The target is a SWIM-type domain-containing protein from Archaea.

Target sequence: MTTEEFKRNKRKVFKRIKSEEELDESLEKSIIEAYGSRGKRAIEVVKSGRVRRDKKRWFVQGREKEYEIVESHCSCYDYVLNIATGKADVDMCYHALAKNIQELLDMQ

Starting nanobody, numbered sequentially along the chain: QLQLVESGGGLVQAGGSLRLSCTASGSADAMGWFRQGPGKEREFVAVIFWDSGDTYYVDSVKGRFTISRDNAKNTLYLQMNSLKSEDTAVYYCAAIVMGRVAKIYWGKGTRVTVSS

The predicted pose of the binder on its target:
């Protein structure tokens, strides 16, 4: 179950991403505190340029496949089995998180 | 481009039942249902993996909703029993096609309203 603490931390993190031009070390720490290992992996994806946009559609290169992201929804097994079902304590897999970070950075 | 057409939505009293259908124009590796209540983001409801038949549900619908498929008709179903007012939403069929790029396809949705 997603806790109210996670929701507060997420809002704080995403508000900062919207107001900043890049991911500084402090912001990266906050992402990892909120999302754990998924946060760390999402930052690596963003920094390595593995988020791409094709018109209105978003794609993230995973280890073996590229995954389309729609809003916060992904087609990967972590999303389907752990995130969407509510078994995980966070609301996005690392692919979707990376896309949502990149999308906000691109708005700057 | 995979087309998905939902049907079966409507108005139902709390405690009642509805069955949703979704017909796909081609094959998918998994299909499922999402729903969107007023002013909310789309949320997961249930998924079935097409070949294995494995199913997964969000906790709030377990024991009340059953996802199923008819392989010959490329049709996905959602049997919704013991409906509650909080189940009121537009229900979207979704499909995952696993190629070199895994893509998500969405239907246009079918509205379910549960009155008290």
């Amino acid at each position: 179950m997603t806790t109210e603490e996670f929701k507060r931390n997420k809002r704080k993190v995403f508000k900062r991403i919207k107001s900043e031009e890049e991911l500084d070390e402090s912001l990266e720490k906050s992402i990892i505190e909120a999302y754990g290992s998924r946060g760390k992996r999402a930052i690596e994806v963003v920094k390595s340029g593995r988020v791409r946009r094709d018109k209105k559609r978003w794609f993230v290169q995973g280890r073996e496949k590229e995954y389309e992201i729609v809003e916060s929804h992904c087609s990967c097994y972590d999303y389907v089995l752990n995130i969407a079902t509510g078994k995980a304590d966070v609301d996005m897999c690392y692919h979707a998180l990376a896309k949502n970070i990149q999308e906000l950075l691109d708005m700057q | 481009q995979l087309q998905l057409v939902e049907s079966g939505g409507g108005l139902v009293q709390a405690g009642g039942s509805l069955r949703l259908s979704c017909t796909a124009s081609g094959s998918a590796d998994a299909m499922g249902w999402f729903r969107q209540g007023p002013g909310k983001e789309r949320e997961f409801v249930a998924v079935i993996f097409w070949d294995s038949g494995d199913t997964y549900y969000v906790d709030s619908v377990k024991g009340r909703f059953t996802i199923s498929r008819d392989n010959a008709k490329n049709t996905l179903y959602l049997q919704m029993n013991s409906l509650k007012s909080e189940d009121t939403a537009v229900y979207y069929c979704a499909a995952i096609v696993m190629g070199r790029v895994a893509k998500i396809y969405w239907g246009k949705g079918t509205r379910v309203t549960v009155s008290s």

All structures and binding outcomes here come from computed models of the complex, not from measurements.

## Round 1

Q: Do the binder mutations Val47→Glu and Arg100→Lys compromise recognition of the target?

A: Yes, predicted recognition suffers, so the starting design remains the baseline. Val47 rests against the target's Val80, and Arg100 shares a backbone hydrogen bond with its Glu66. The variant cannot be placed reliably. A charge beside a hydrophobic residue may be costly, but neither mutation is tested alone.

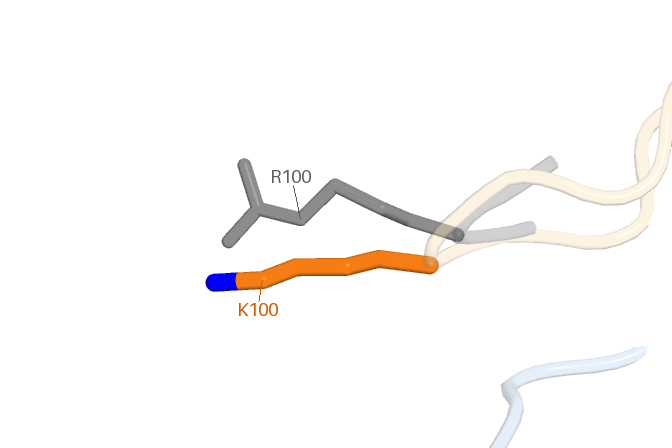
Arg100→Lys, with the old side chain gray and the new one orange; target residues, blue elsewhere, are too distant to appear. Only one of the repeated predictions is pictured each time, with dashes for its possible hydrogen bonds; a bond that most other predictions lack is treated as absent in the text.

## Round 2

Q: Does the Ile104→Phe variant bind more tightly than the baseline?

A: Yes, it is predicted to bind far more tightly and becomes the baseline. Phe104 keeps isoleucine's backbone hydrogen bond to target Glu68 and its contacts with His73, Cys74 and Ser75, while also reaching Val70. The larger ring probably fills this loop surface better, although binder Trp106 loses touch with His73.

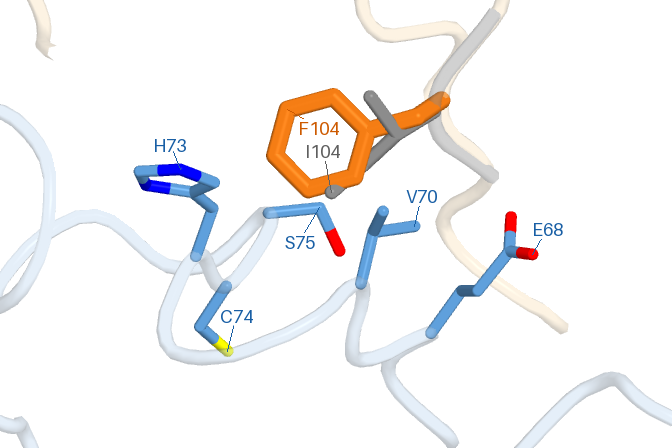
Ile104→Phe beside target Glu68, Val70, His73, Cys74 and Ser75.

## Round 3

Q: Do Arg100→Gly and Val101→Asn loosen the binder's hold?

A: Yes, the modelled hold is far weaker. Position 100 loses its backbone bond to target Glu66. Val101 lies against the target's Phe59 and Glu66, whereas polar asparagine only grazes Glu66. Losing both backbone pairing and nonpolar contact likely undermines the grip on this strand.

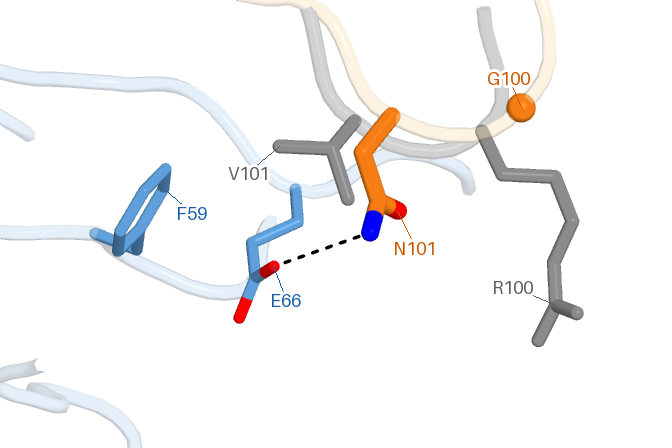
Val101→Asn and Arg100→Gly near target Phe59 and Glu66.

## Round 4

Q: Does Tyr56→Leu compromise recognition?

A: Yes, computed recognition declines. Leucine keeps tyrosine's contact with target Leu81 and adds Thr85, so the contacts do not explain the loss.

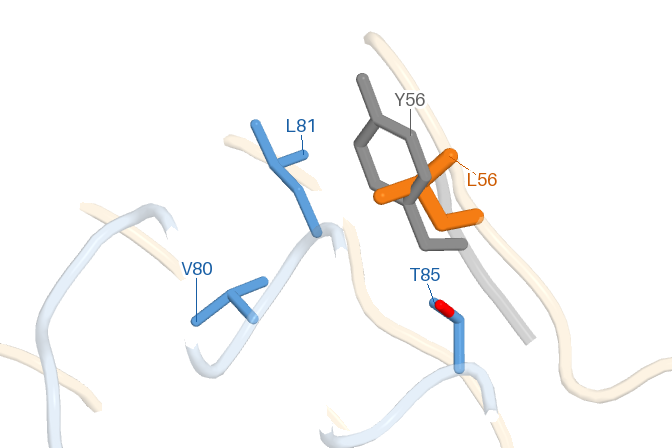
Tyr56→Leu beside target Val80, Leu81 and Thr85.

## Round 5

Q: Do Ala30→Ile and Ile96→Leu make binding tighter?

A: Yes, predicted binding tightens, and both join the baseline. Ala30 has no steady partner, but isoleucine reaches Tyr77 on the target's helix. Position 96 still touches target Ser75. Binder Met98 gains contact with Tyr77 and a backbone hydrogen bond to target Lys65, while Phe104 gains one to target Arg57. Better hydrophobic cover for Tyr77 is a plausible reason, though the credit belongs to the pair.

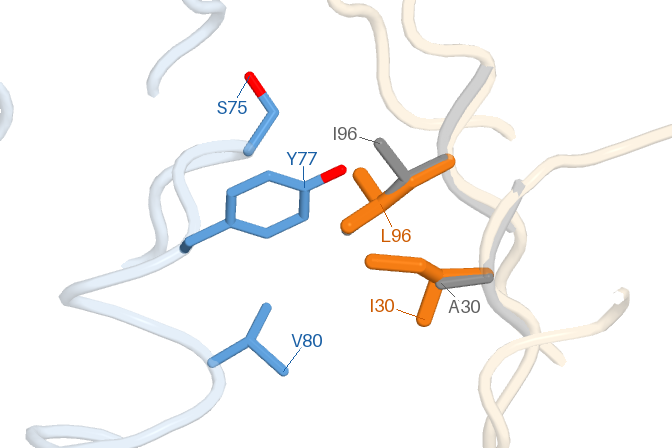
Ile96→Leu and Ala30→Ile near target Ser75, Tyr77 and Val80.

## Round 6

Q: Do Ile30→Leu and Arg100→Phe reduce the hold on the target?

A: Yes, the hold is expected to weaken. Phe100 preserves the backbone bond to target Glu66, but Leu30 leaves the target's Tyr77 and only brushes Val80. Binder Met98 loses its links to target Lys65 and Tyr77, and binder Phe34 parts from target Tyr79. Leucine and isoleucine are the same size, so branching may matter here.

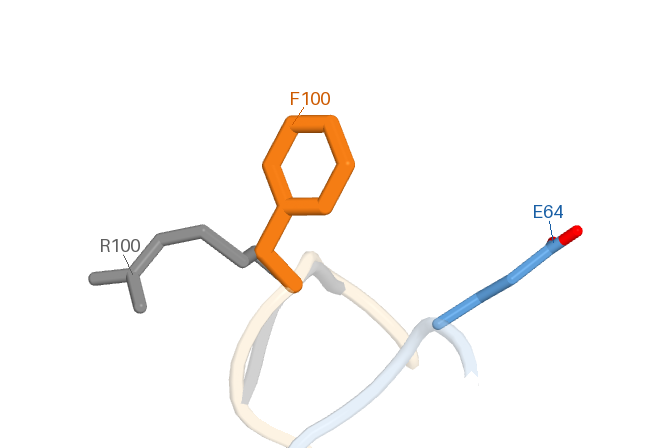
Arg100→Phe near target Glu64.

## Round 7

Q: Do Tyr56→Arg and Met98→Asp compromise recognition?

A: Yes, predicted recognition falls sharply. Arg56 trades target Leu81 for Thr85 and brings a positive charge near the target's Lys87. Asp98 forms a salt bridge with target Lys65 but gives up Tyr77, and the backbone bonds from binder positions 98 and 99 to Lys65 disappear. Repulsion and lost contacts seem to outweigh the bridge.

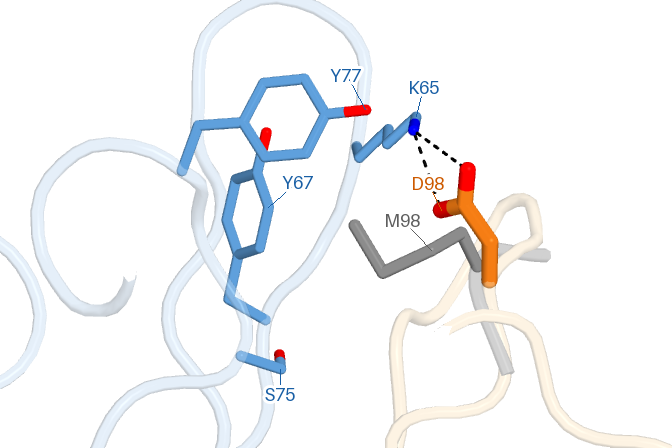
Met98→Asp among target Lys65, Tyr67, Ser75 and Tyr77.

## Round 8

Q: Does the variant with Lys103→Ile and Phe104→Tyr bind more tightly?

A: No, modelled binding is weaker. Position 103 only skims the target with either side chain. Tyr104 adds a hydrogen bond to the backbone of target Cys74, but loses the His73 contact and the bond to Arg57. The added hydroxyl may shift the ring, though Ile103 could share the blame.

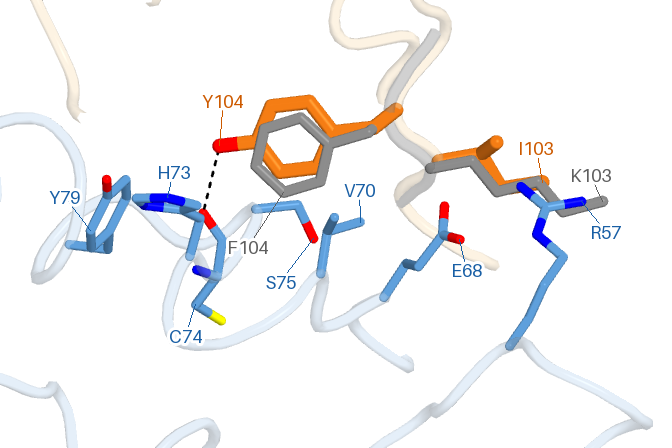
Phe104→Tyr and Lys103→Ile, with target residues including Arg57, Glu68, His73 and Cys74.

## Round 9

Q: Do Ser52→Thr and Arg100→Gly weaken the binder's grip?

A: Yes, the predicted grip weakens. Neither residue at position 52 has a steady partner, and Gly100 retains the backbone bond to target Glu66. The contacts offer no explanation, although glycine may make the loop too flexible.

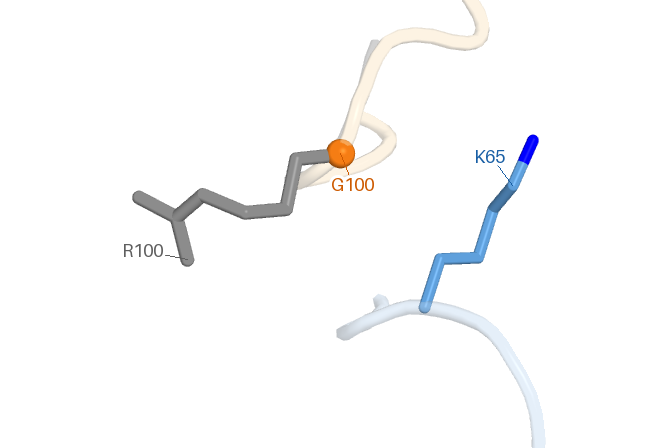
Arg100→Gly near target Lys65.

## Round 10

Q: Does Ala102→Pro compromise recognition?

A: Yes, severely in the prediction, which yields no reliable binding arrangement. Ala102 sits against target Tyr67, and its backbone hydrogen-bonds to Glu66, Glu68 and Ser75. Proline lacks an amide hydrogen and restricts backbone shape, so it probably breaks the pairing with this strand.

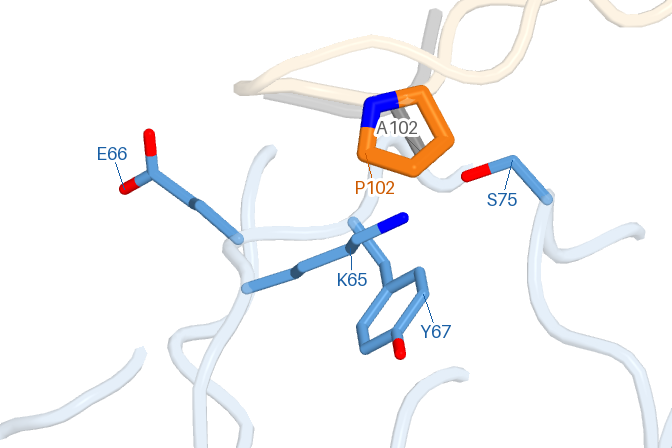
Ala102→Pro beside target Lys65, Glu66, Tyr67 and Ser75.

## Round 11

Q: Does the Phe104→Asn variant bind more tightly than the baseline?

A: No, binding is predicted to be far weaker, and the model finds no convincing placement. Phenylalanine covers target Val70, His73, Cys74 and Ser75, a surface that small, polar asparagine presumably cannot fill.

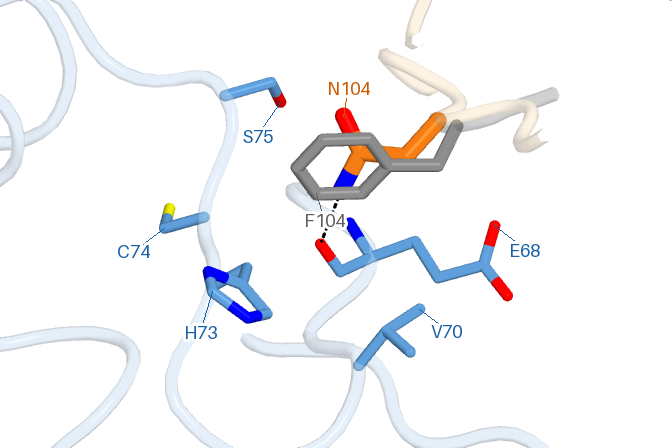
Phe104→Asn beside target Glu68, Val70, His73, Cys74 and Ser75.

## Round 12

Q: Do Ile30→Thr and Phe49→Arg loosen the hold?

A: Yes, the computed hold drops greatly. Thr30 loses target Tyr77. Phe49 spans the target's Tyr77, Val80 and Leu81, but arginine keeps only Tyr77. Binder Met98 also leaves Tyr77 and now touches target Lys65 without a hydrogen bond, while Phe34 loses target Tyr79. Polar replacements appear poorly suited to this hydrophobic helix face.

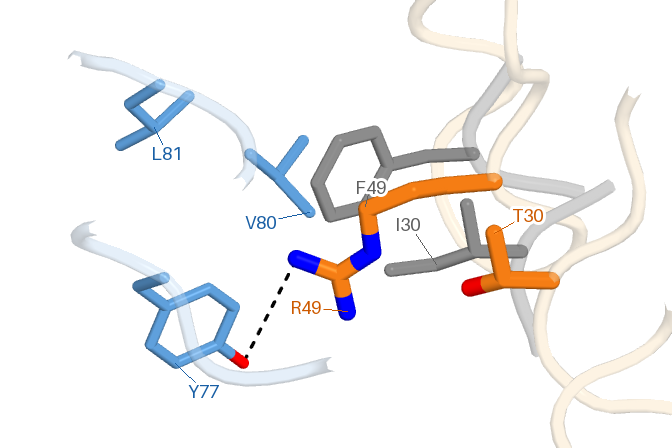
Phe49→Arg and Ile30→Thr facing target Tyr77, Val80 and Leu81.

## Round 13

Q: Does Ala102→Lys impair recognition?

A: Yes, predicted recognition is far poorer. Lysine keeps alanine's contacts and adds one with target Lys65. However, binder Met98 loses its bond to Lys65, and binder Lys103 sits near the target's similarly charged Arg57. Crowding and repulsion may explain the drop despite intact backbone pairing.

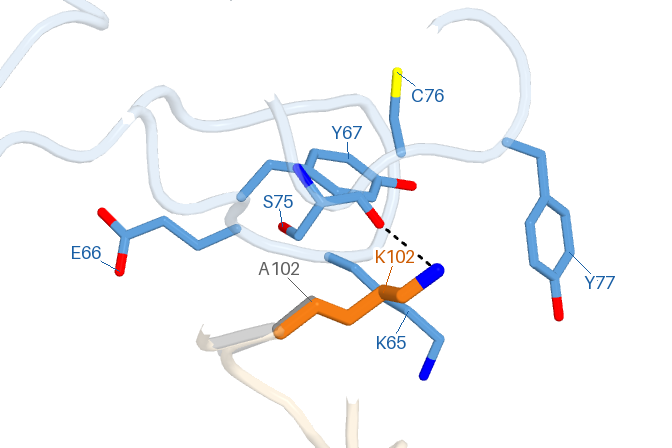
Ala102→Lys among target residues including Lys65, Glu66, Tyr67 and Ser75.

## Round 14

Q: Do Ile30→Leu and Arg100→Gly together tighten binding?

A: No, modelled binding is far weaker. Binder positions 30, 34 and 98 lose the same contacts as in round 6, and the backbone bond from position 100 to target Glu66 again survives. The two variants differ only in glycine versus phenylalanine, so the steeper fall may reflect glycine's flexibility.

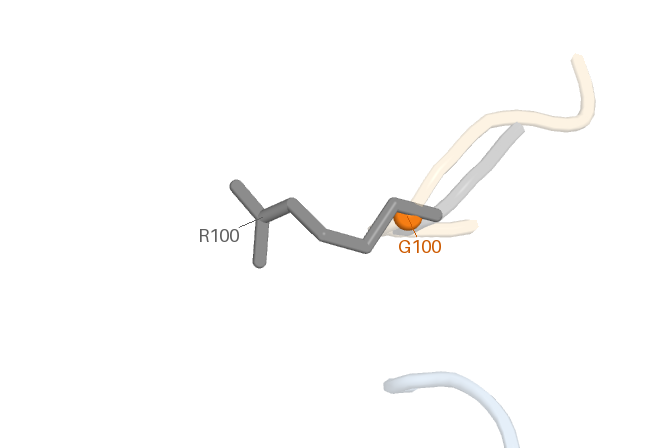
Arg100→Gly, with no target residue near enough to draw.

## Round 15

Q: Does Val47→Ile reduce the binder's hold?

A: Yes, the predicted hold is reduced. Isoleucine settles against target Val80, which valine only brushes in this baseline, and binder Arg42 gains a backbone hydrogen bond to target Glu71. These gains leave the decline unexplained.

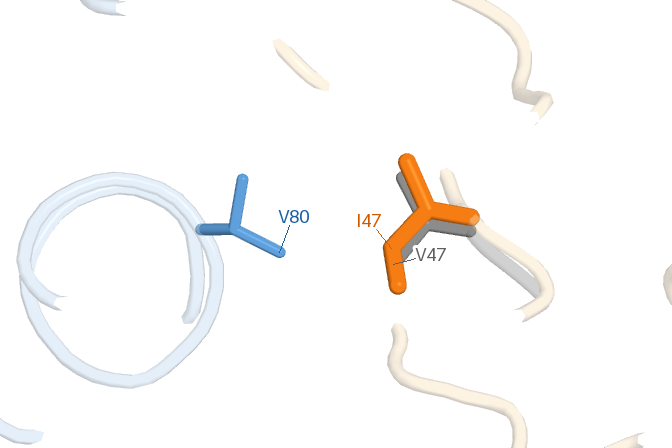
Val47→Ile beside target Val80.

## Round 16

Q: Do Tyr56→Asp and Lys103→Glu compromise recognition?

A: No, predicted recognition improves, and both are kept. Asp56 exchanges target Leu81 for Thr85 and a salt bridge with Lys87. Where Lys103 only skims the target, Glu103 forms a salt bridge with its Arg57, albeit near its negative Glu68. Binder Val47 sits more snugly against target Val80, while Phe34 loses target Tyr79 and Phe104 loses its bond to Arg57. Complementary charges likely outweigh these costs, though neither mutation is tested alone.

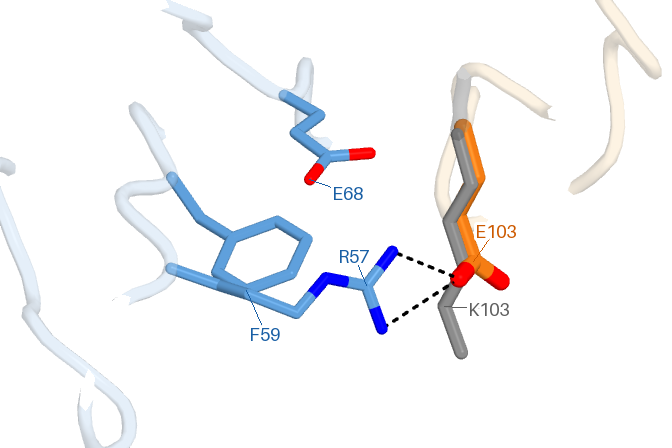
Lys103→Glu near target Arg57, Phe59 and Glu68.

## What the target wants

The best predicted design ranks far above the start and carries Ala30→Ile, Tyr56→Asp, Ile96→Leu, Lys103→Glu and Ile104→Phe.

Final sequence: QLQLVESGGGLVQAGGSLRLSCTASGSADIMGWFRQGPGKEREFVAVIFWDSGDTDYVDSVKGRFTISRDNAKNTLYLQMNSLKSEDTAVYYCAALVMGRVAEFYWGKGTRVTVSS

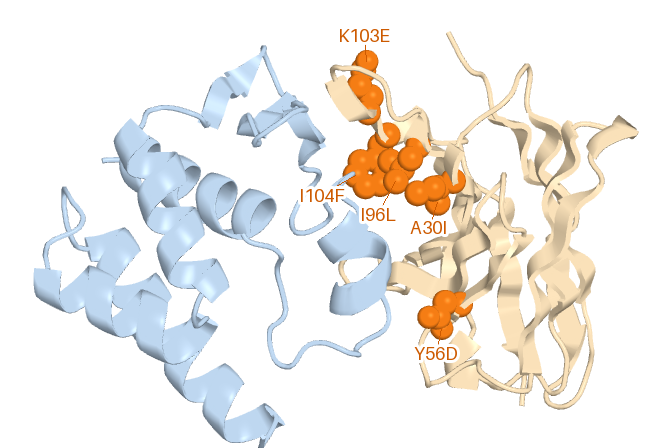
The final complex, with the target pale blue, the binder pale orange and the mutated side chains as orange spheres.

The predictions favor a binder loop that pairs its backbone with the target's Glu66–Glu68 strand, with arginine at 100, nonpolar valine at 101 and a small alanine at 102. Next comes phenylalanine at 104, whose ring covers target Val70 and His73–Ser75 and gives the clearest single gain.

They also favor hydrophobic Ile30, Phe49 and Met98 around the target's Tyr77, valine at 47 against its Val80, and acidic residues at 56 and 103 facing its Lys87 and Arg57.

The clearest things to avoid are proline or lysine at 102 and asparagine at 104. Paired mutations also argue against glycine at 100 and polar side chains at 30, 47, 49, 98 and 101. Extra contact alone is not enough: leucine at 56 and isoleucine at 47 both touch more of the target, yet weaken predicted binding.